Substitutions in a nanobody against a PqqD family protein

The surface this nanobody covers has two parts. One is an exposed strand, rich in glutamate, whose backbone is open to hydrogen bonding. Beside it lies a helix that presents a mix of nonpolar and uncharged polar side chains. Both belong to the target, a PqqD family protein from a Desulfurococcaceae archaeon.

Target sequence: MSEEESLRGKIDSSVIEKYMNMRDTKPMRRGNFLGVERDKFYVAVSEEEVYELSPLAYYVWSLCDGEHSVRDIALDISNNANVPYHEVVEPLLIVLEQMQKAGLVEF

Starting nanobody: QVQLVESGGGLVQAGGSLRLSCTASGRTSEVDAYAWFRQAPGKEREFLATVDVSDGRTYYMDSVKGRFTISRDKGKNTVYLQMDSLKPEDTAVYYCTAEKYGILNVIYWGQGTQVTVSS

Positions are counted sequentially along each chain, without an antibody numbering scheme. The starting binder meets the target mainly through CDR3. Its N105 and I107, along with framework residue W109, form backbone hydrogen bonds with target E52, V50 and E48, respectively. Binder V106 and Y108 rest against that same stretch, while I103 and L104 reach the helix.

Each variant is built on the current lead, the best design so far, and compared with it. All structures and changes in binding described here are predictions, not measurements.

1. If the starting binder is edited by D to S at position 32 and I to P at position 103, it is predicted to bind much less strongly. Binder D32, in CDR1, has no stable contact, whereas I103 lies against target Q98. The variant cannot be placed reliably on the target. Proline restricts the backbone and may distort CDR3, although the two substitutions cannot be judged separately.

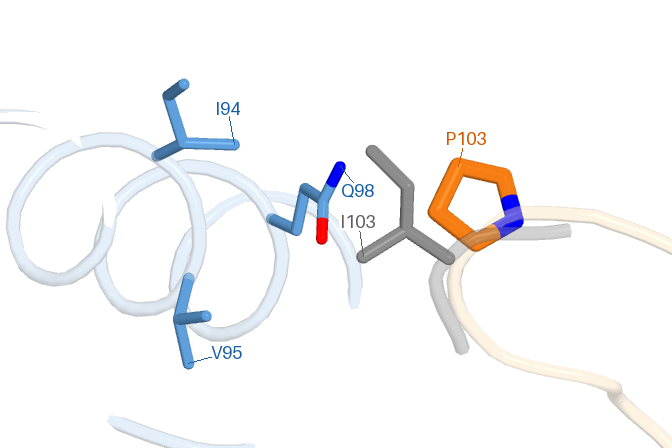
I to P at binder position 103 near target I94, V95 and Q98, with the old side chain gray, the new one orange and target residues blue. These views use one predicted model apiece and draw its polar contacts as dashes; a bond that most other predictions lack is treated as absent in the text.

2. The next variant pairs I to P at position 103 with Y to F at position 108, and the computed verdict is a large loss. In the lead, these residues touch target Q98 and E49, respectively; in the variant, no convincing bound arrangement emerges. The proline shared with variant 1 is the natural suspect, but removing the tyrosine hydroxyl may also contribute.

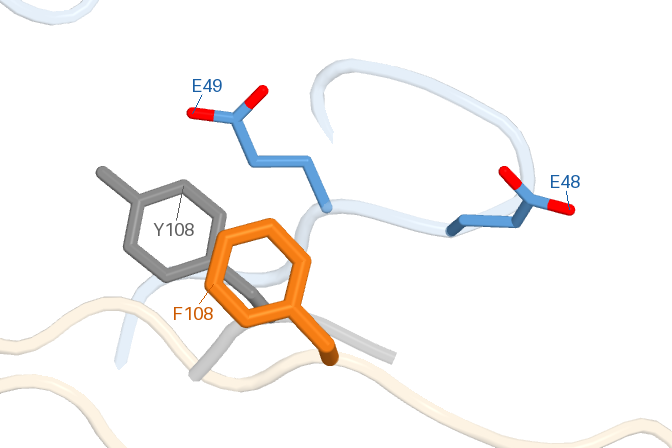
Y to F at binder position 108, beside target E48 and E49.

3. V to T at position 106 is modelled as strongly affinity-reducing. The binder's valine sits against target E49 and Y51, and with threonine the binding geometry becomes uncertain. The two side chains have nearly the same shape, but threonine trades a methyl group for a hydroxyl. This suggests that the site needs a nonpolar surface, since a hydroxyl is costly to shield from water without a hydrogen-bond partner.

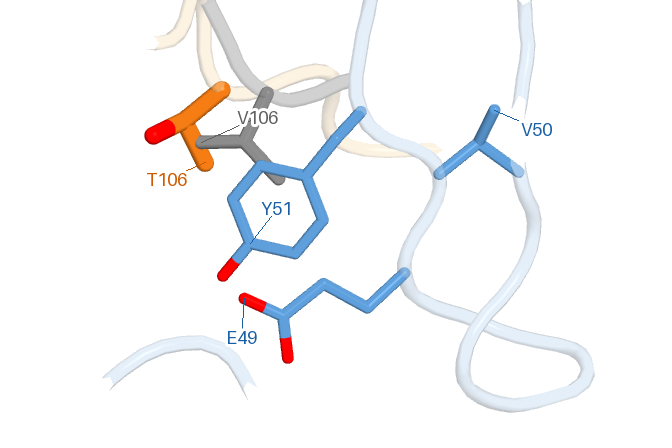
V to T at binder position 106, with target E49, V50 and Y51.

4. If the binder takes on Y to D at position 108, its engagement with the target is expected to be severely impaired. The tyrosine lies against target E49, while the aspartate variant yields no dependable model of the complex. The substitution removes a broad ring and brings a negative charge toward target E48 and E49, so lost packing and repulsion are both plausible causes.

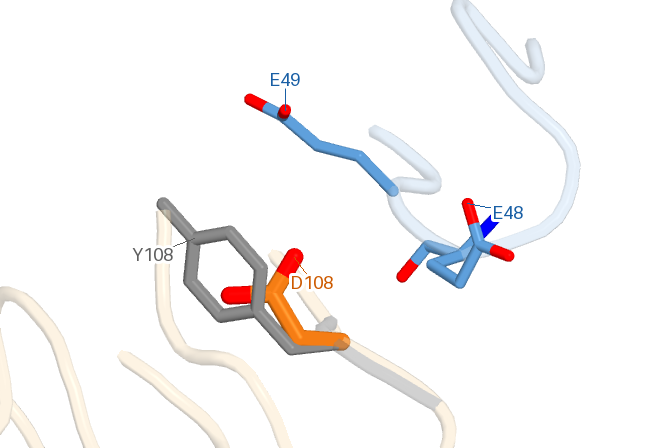
Y to D at binder position 108, overlaid on the lead's pose near target E48 and E49.

5. Against the current lead, the variant with I to D at position 107 loses heavily on predicted affinity. Binder I107 pairs its backbone with that of target V50, and the variant has no well-defined docking position. Aspartate could in principle make the same bond, but it favors an extended strand much less than isoleucine does, and it adds charge beside an acidic surface. Either property could undermine the pairing.

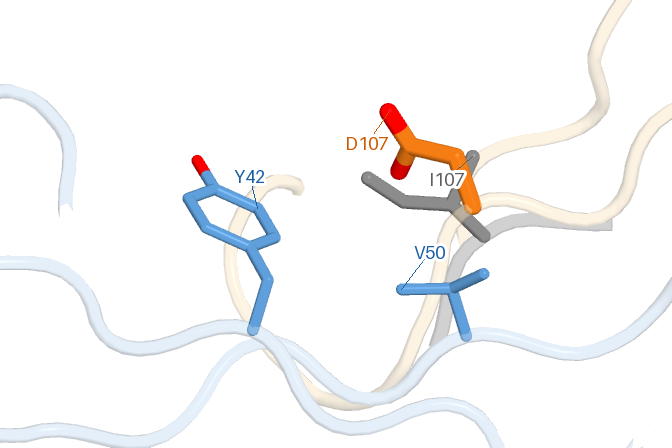
I to D at binder position 107, superimposed on the lead's pose with target Y42 and V50.

6. Engineered into the current lead, E to D at position 30 and I to R at position 103 greatly loosen predicted binding. Binder E30, in CDR1, makes no lasting contact, while I103 touches target Q98. The variant's placement is too uncertain to read new contacts from it. A long, charged arginine may suit the helix poorly, though its effect is not isolated here.

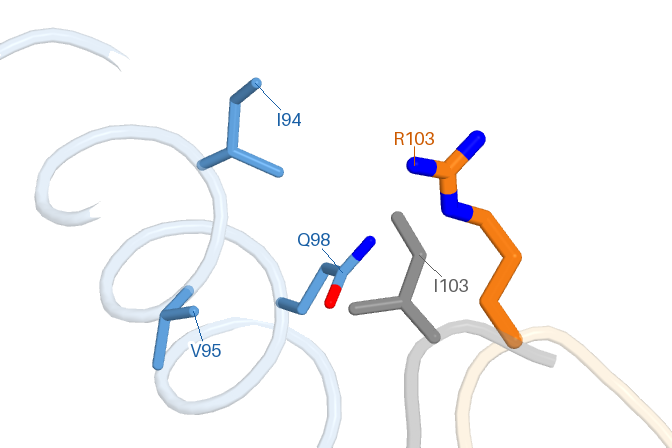
I to R at binder position 103, near target I94, V95 and Q98.

7. If the binder is edited by Y to I at position 101, it is predicted to bind more strongly. Neither side chain at this CDR3 position holds a steady contact with the target. Nearby, however, binder I103 now reaches target I94 as well as Q98. The benefit may be indirect, with the loop settling so that the two isoleucines meet across the interface. This variant becomes the current lead.

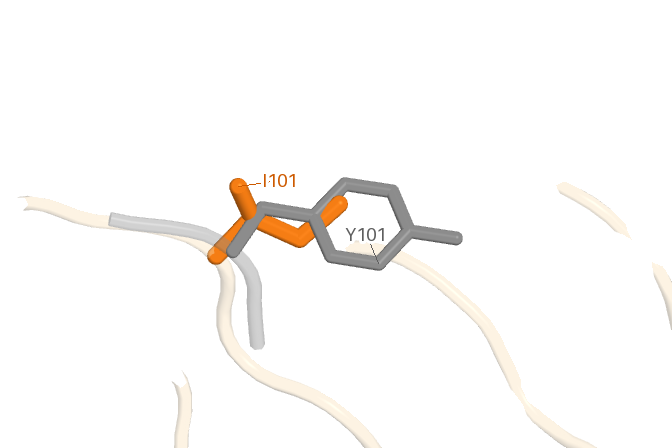
Y to I at binder position 101, with no target residue close enough to draw.

8. For E to K at position 99, the computed verdict is a gain. The binder's glutamate, in CDR3, sits close to target E52, placing two negative charges together. Lysine forms a salt bridge with that residue instead. Turning repulsion into attraction is the likely reason for the gain, which comes even though binder I103 loses its contact with target I94. The lead now carries K99 and I101.

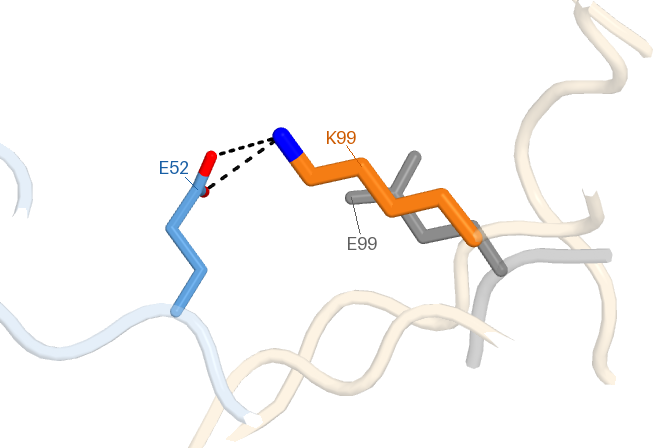
E to K at binder position 99, beside target E52.

9. N to H at position 105 is predicted to be sharply affinity-reducing. The binder's asparagine holds target E52 through both a backbone pairing and a further hydrogen bond. Histidine keeps the backbone pairing, but otherwise only leans against E52. Although histidine can donate hydrogen bonds, its larger ring apparently cannot reproduce the geometry of the small amide.

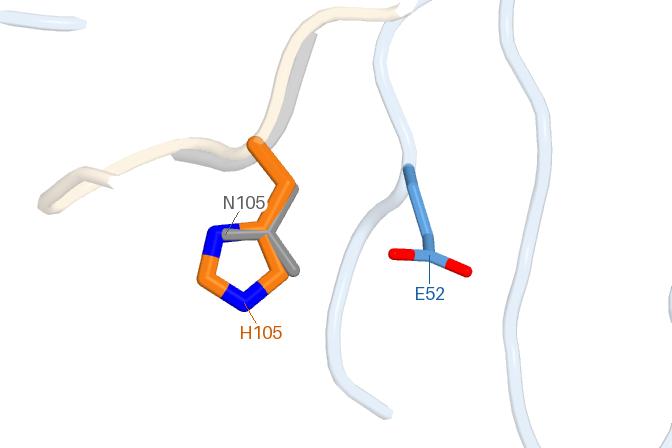
N to H at binder position 105, beside target E52.

10. If the binder takes on I to D at position 103, its engagement is expected to be greatly impaired. The lead's isoleucine rests on target Q98, and with aspartate no credible bound structure is found. Position 103 changes alone here, so it matters in its own right. A short, charged side chain is probably a poor partner for a helix face that includes the target's nonpolar I94 and V95.

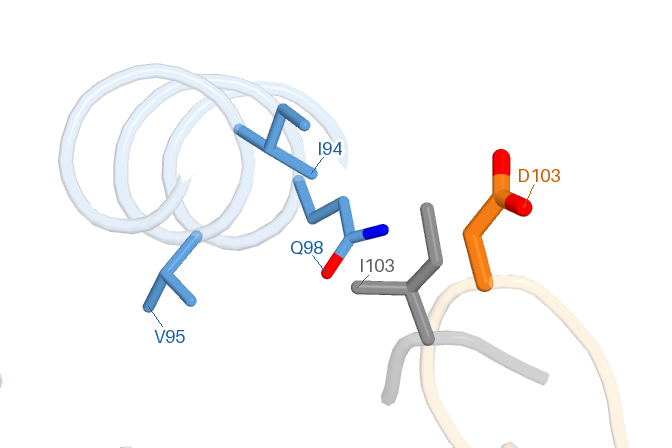
I to D at binder position 103, near target I94, V95 and Q98.

11. Against the current lead, the variant with N to I at position 105 loses by a wide margin on predicted affinity. Like histidine, isoleucine retains the backbone pairing with target E52 and replaces the additional hydrogen bond with simple packing. The salt bridge from binder K99 to E52 also disappears. Both replacements at position 105 lose the same hydrogen bond, which points to it as an important anchor.

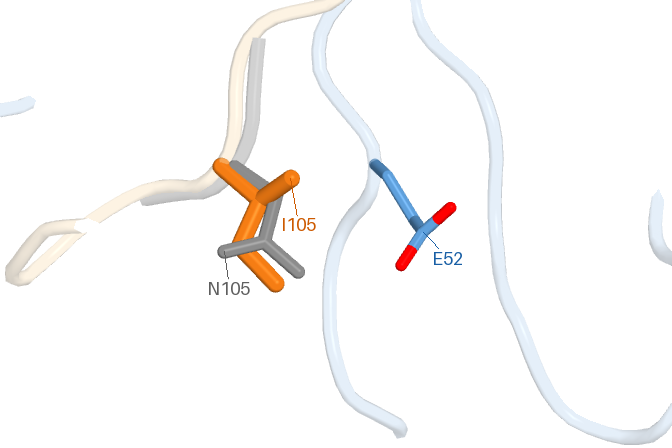
N to I at binder position 105, with target E52.

12. Introduced into the current lead, V to L at position 106 loosens modelled binding. Leucine touches target E49 and Y51 just as valine does, so the contacts alone do not explain the loss. Valine's compact shape and preference for strands may fit better. The penalty is milder than threonine's was on the starting design, suggesting that extra bulk is tolerated better than polarity.

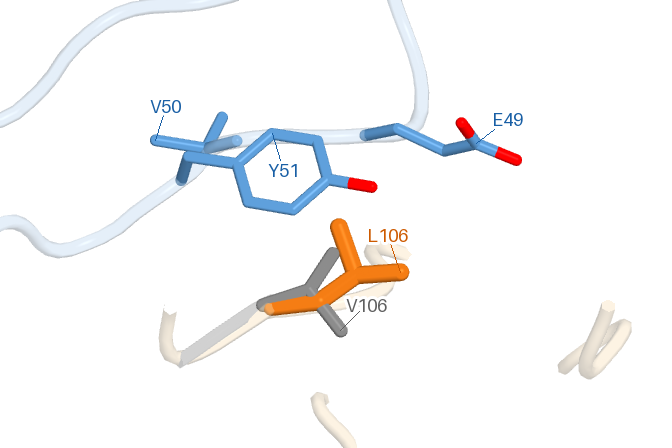
V to L at binder position 106, with target E49, V50 and Y51.

13. If the binder is edited by I to E at position 103 and L to Y at position 104, it is predicted to bind far less strongly. In the lead, I103 meets target Q98, and L104 nestles among target Y51, Q98 and M99, spanning strand and helix. The variant finds no reliable position. The new charge, the bulky polar ring or both may disrupt this packing.

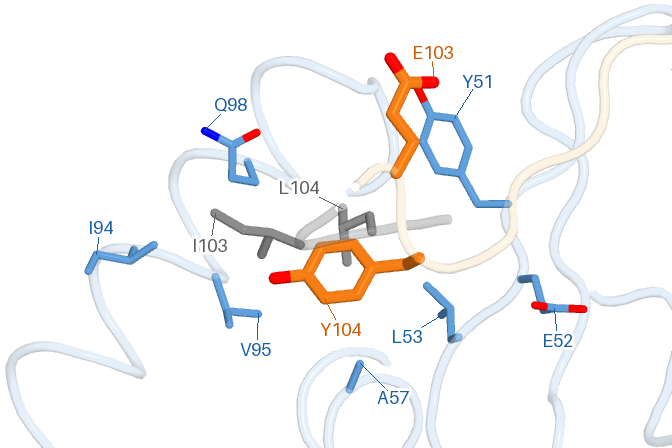
I to E at binder position 103 and L to Y at position 104, overlaid on the lead's pose near target Y51, L53, I94 and Q98.

14. For L to F at position 104, the computed verdict is a loss. Phenylalanine keeps the leucine's contacts with target Y51, Q98 and M99, and also reaches target L53. Touching more of the target therefore need not improve a design. A rigid, flat ring may fit the space between strand and helix less comfortably than leucine does.

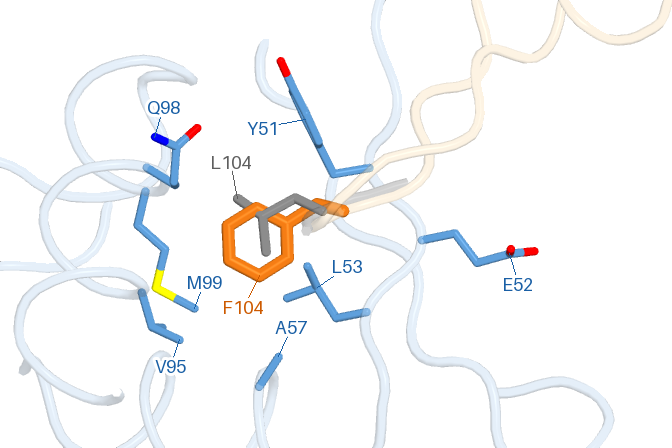
L to F at binder position 104, among target Y51, L53, Q98 and M99.

15. Together, A to S at position 33 and K to I at position 100 are modelled as affinity-enhancing. These binder positions, in CDR1 and CDR3 respectively, have no persistent target contact before or after. Binder I103, however, regains its contact with target I94. As in variant 7, an adjustment of the loop is a reasonable inference, but neither substitution can take the credit alone. Both join K99 and I101 in the current lead.

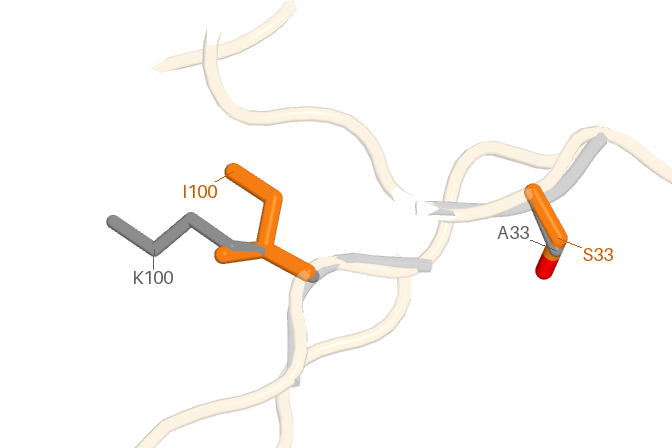
A to S at binder position 33 and K to I at position 100, with no target residue near enough to show.

16. If the binder takes on I to T at position 103, its engagement is expected to be impaired. Isoleucine now lies against both target I94 and Q98, whereas threonine keeps only Q98. Threonine branches at the same carbon but is shorter and more polar, so it probably lacks the nonpolar reach that this part of the helix rewards.

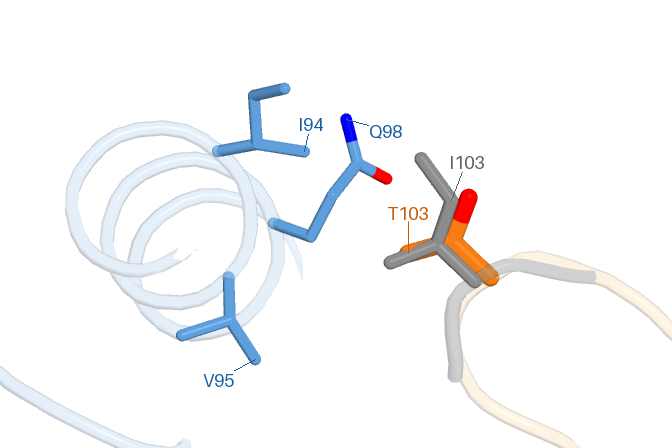
I to T at binder position 103, near target I94, V95 and Q98.

17. Against the current lead, the variant with L to K at position 104 and V to A at position 106 loses badly on predicted affinity. Both original side chains touch target Y51, with the leucine also meeting Q98 and M99 and the valine meeting E49. No trustworthy complex emerges for the variant. Lysine brings charge to a packing site and alanine offers less surface, and either could be responsible.

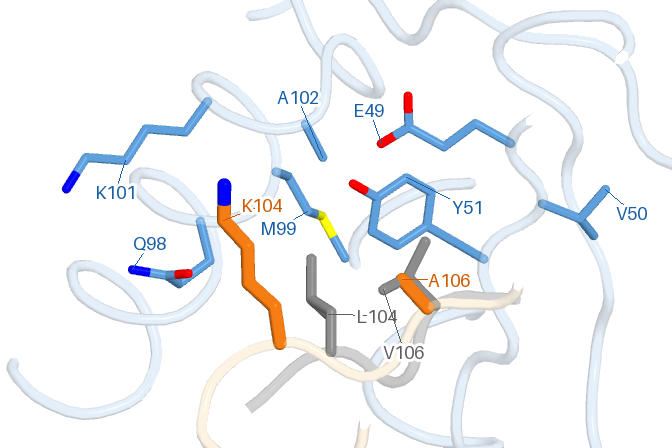
L to K at binder position 104 and V to A at position 106, superimposed on the lead's pose near target E49, Y51, Q98 and M99.

18. Engineered into the current lead, I to L at position 107 greatly loosens predicted binding. The lead's isoleucine rests against target Y42 and pairs its backbone with target V50. Leucine preserves both interactions and also touches target E52, so the contacts leave this large loss unexplained. One possibility is that isoleucine's branch next to the backbone steadies the strand, a feature that both leucine and aspartate lack.

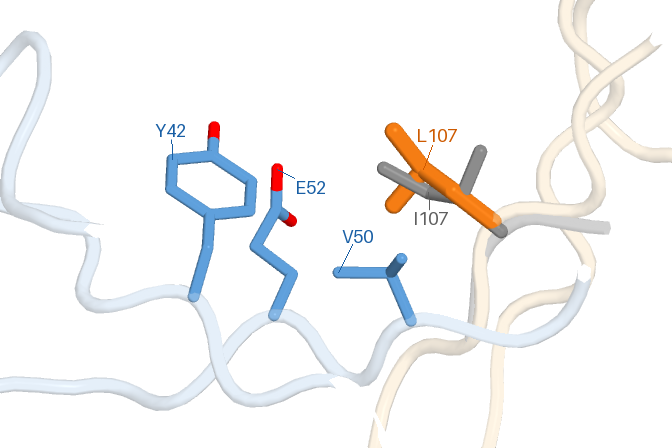
I to L at binder position 107, with target Y42, V50 and E52.

19. If the binder is edited by Y to K at position 108, it is predicted to bind less strongly. Lysine lies against target E49, as tyrosine does, and adds a salt bridge to it. That attraction apparently fails to repay the loss of the ring, perhaps because a flexible, charged side chain is costly to hold still and strip of water. The current lead is retained.

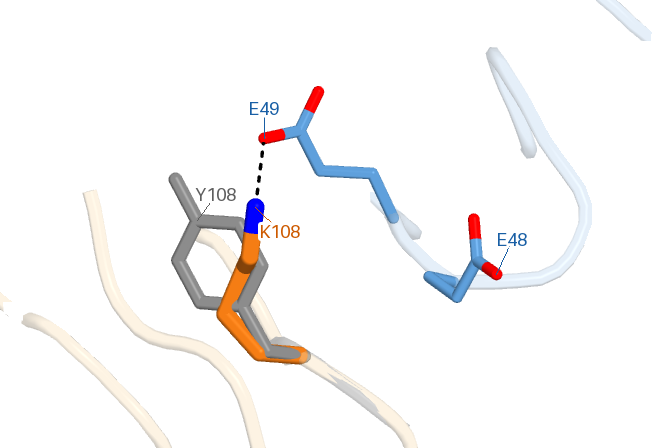
Y to K at binder position 108, beside target E48 and E49.

The best design overall is variant 15, which carries A to S at position 33, E to K at position 99, K to I at position 100 and Y to I at position 101. It is predicted to bind far better than the starting nanobody, and its interface is modelled with confidence.

Final sequence: QVQLVESGGGLVQAGGSLRLSCTASGRTSEVDSYAWFRQAPGKEREFLATVDVSDGRTYYMDSVKGRFTISRDKGKNTVYLQMDSLKPEDTAVYYCTAKIIGILNVIYWGQGTQVTVSS

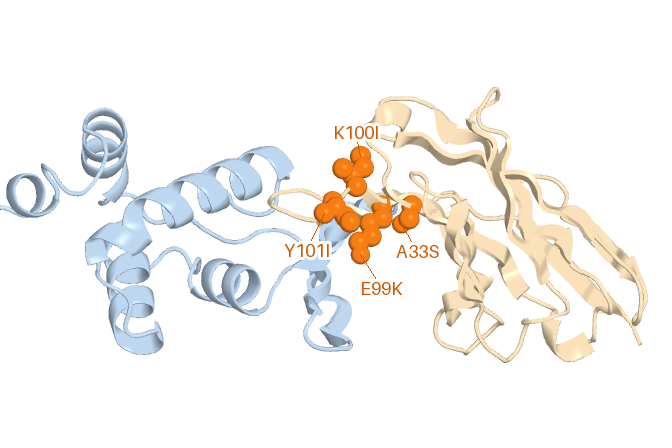
The whole final complex, with the target pale blue, the binder pale orange and the side chains that differ from the start as orange spheres.

Along the target strand, the predictions favor a binder that pairs its backbone through positions 105, 107 and 109. They prefer asparagine at 105 for its additional hydrogen bond to target E52, compact nonpolar valine at 106 against target E49 and Y51, isoleucine at 107 against target Y42, and tyrosine at 108 against target E49. Binder W109 rests on target E48 and V50, though no alternative is tested. At binder position 99, they favor a positive charge facing target E52.

Toward the helix, the predictions favor aliphatic side chains: isoleucine at 103 against target I94 and Q98, and leucine at 104 among target Y51, Q98 and M99. Binder residues without direct contacts also count, with I101 and the combination of S33 and I100 both preferred.

The predictions argue against acidic residues at binder positions 99, 103, 107 and 108, added polarity at 103 and 106, and extra bulk at 104 and 106. They also counsel caution with conservative swaps and added contacts, since neither leucine at 107 nor a salt bridge from 108 matches the residue it replaces.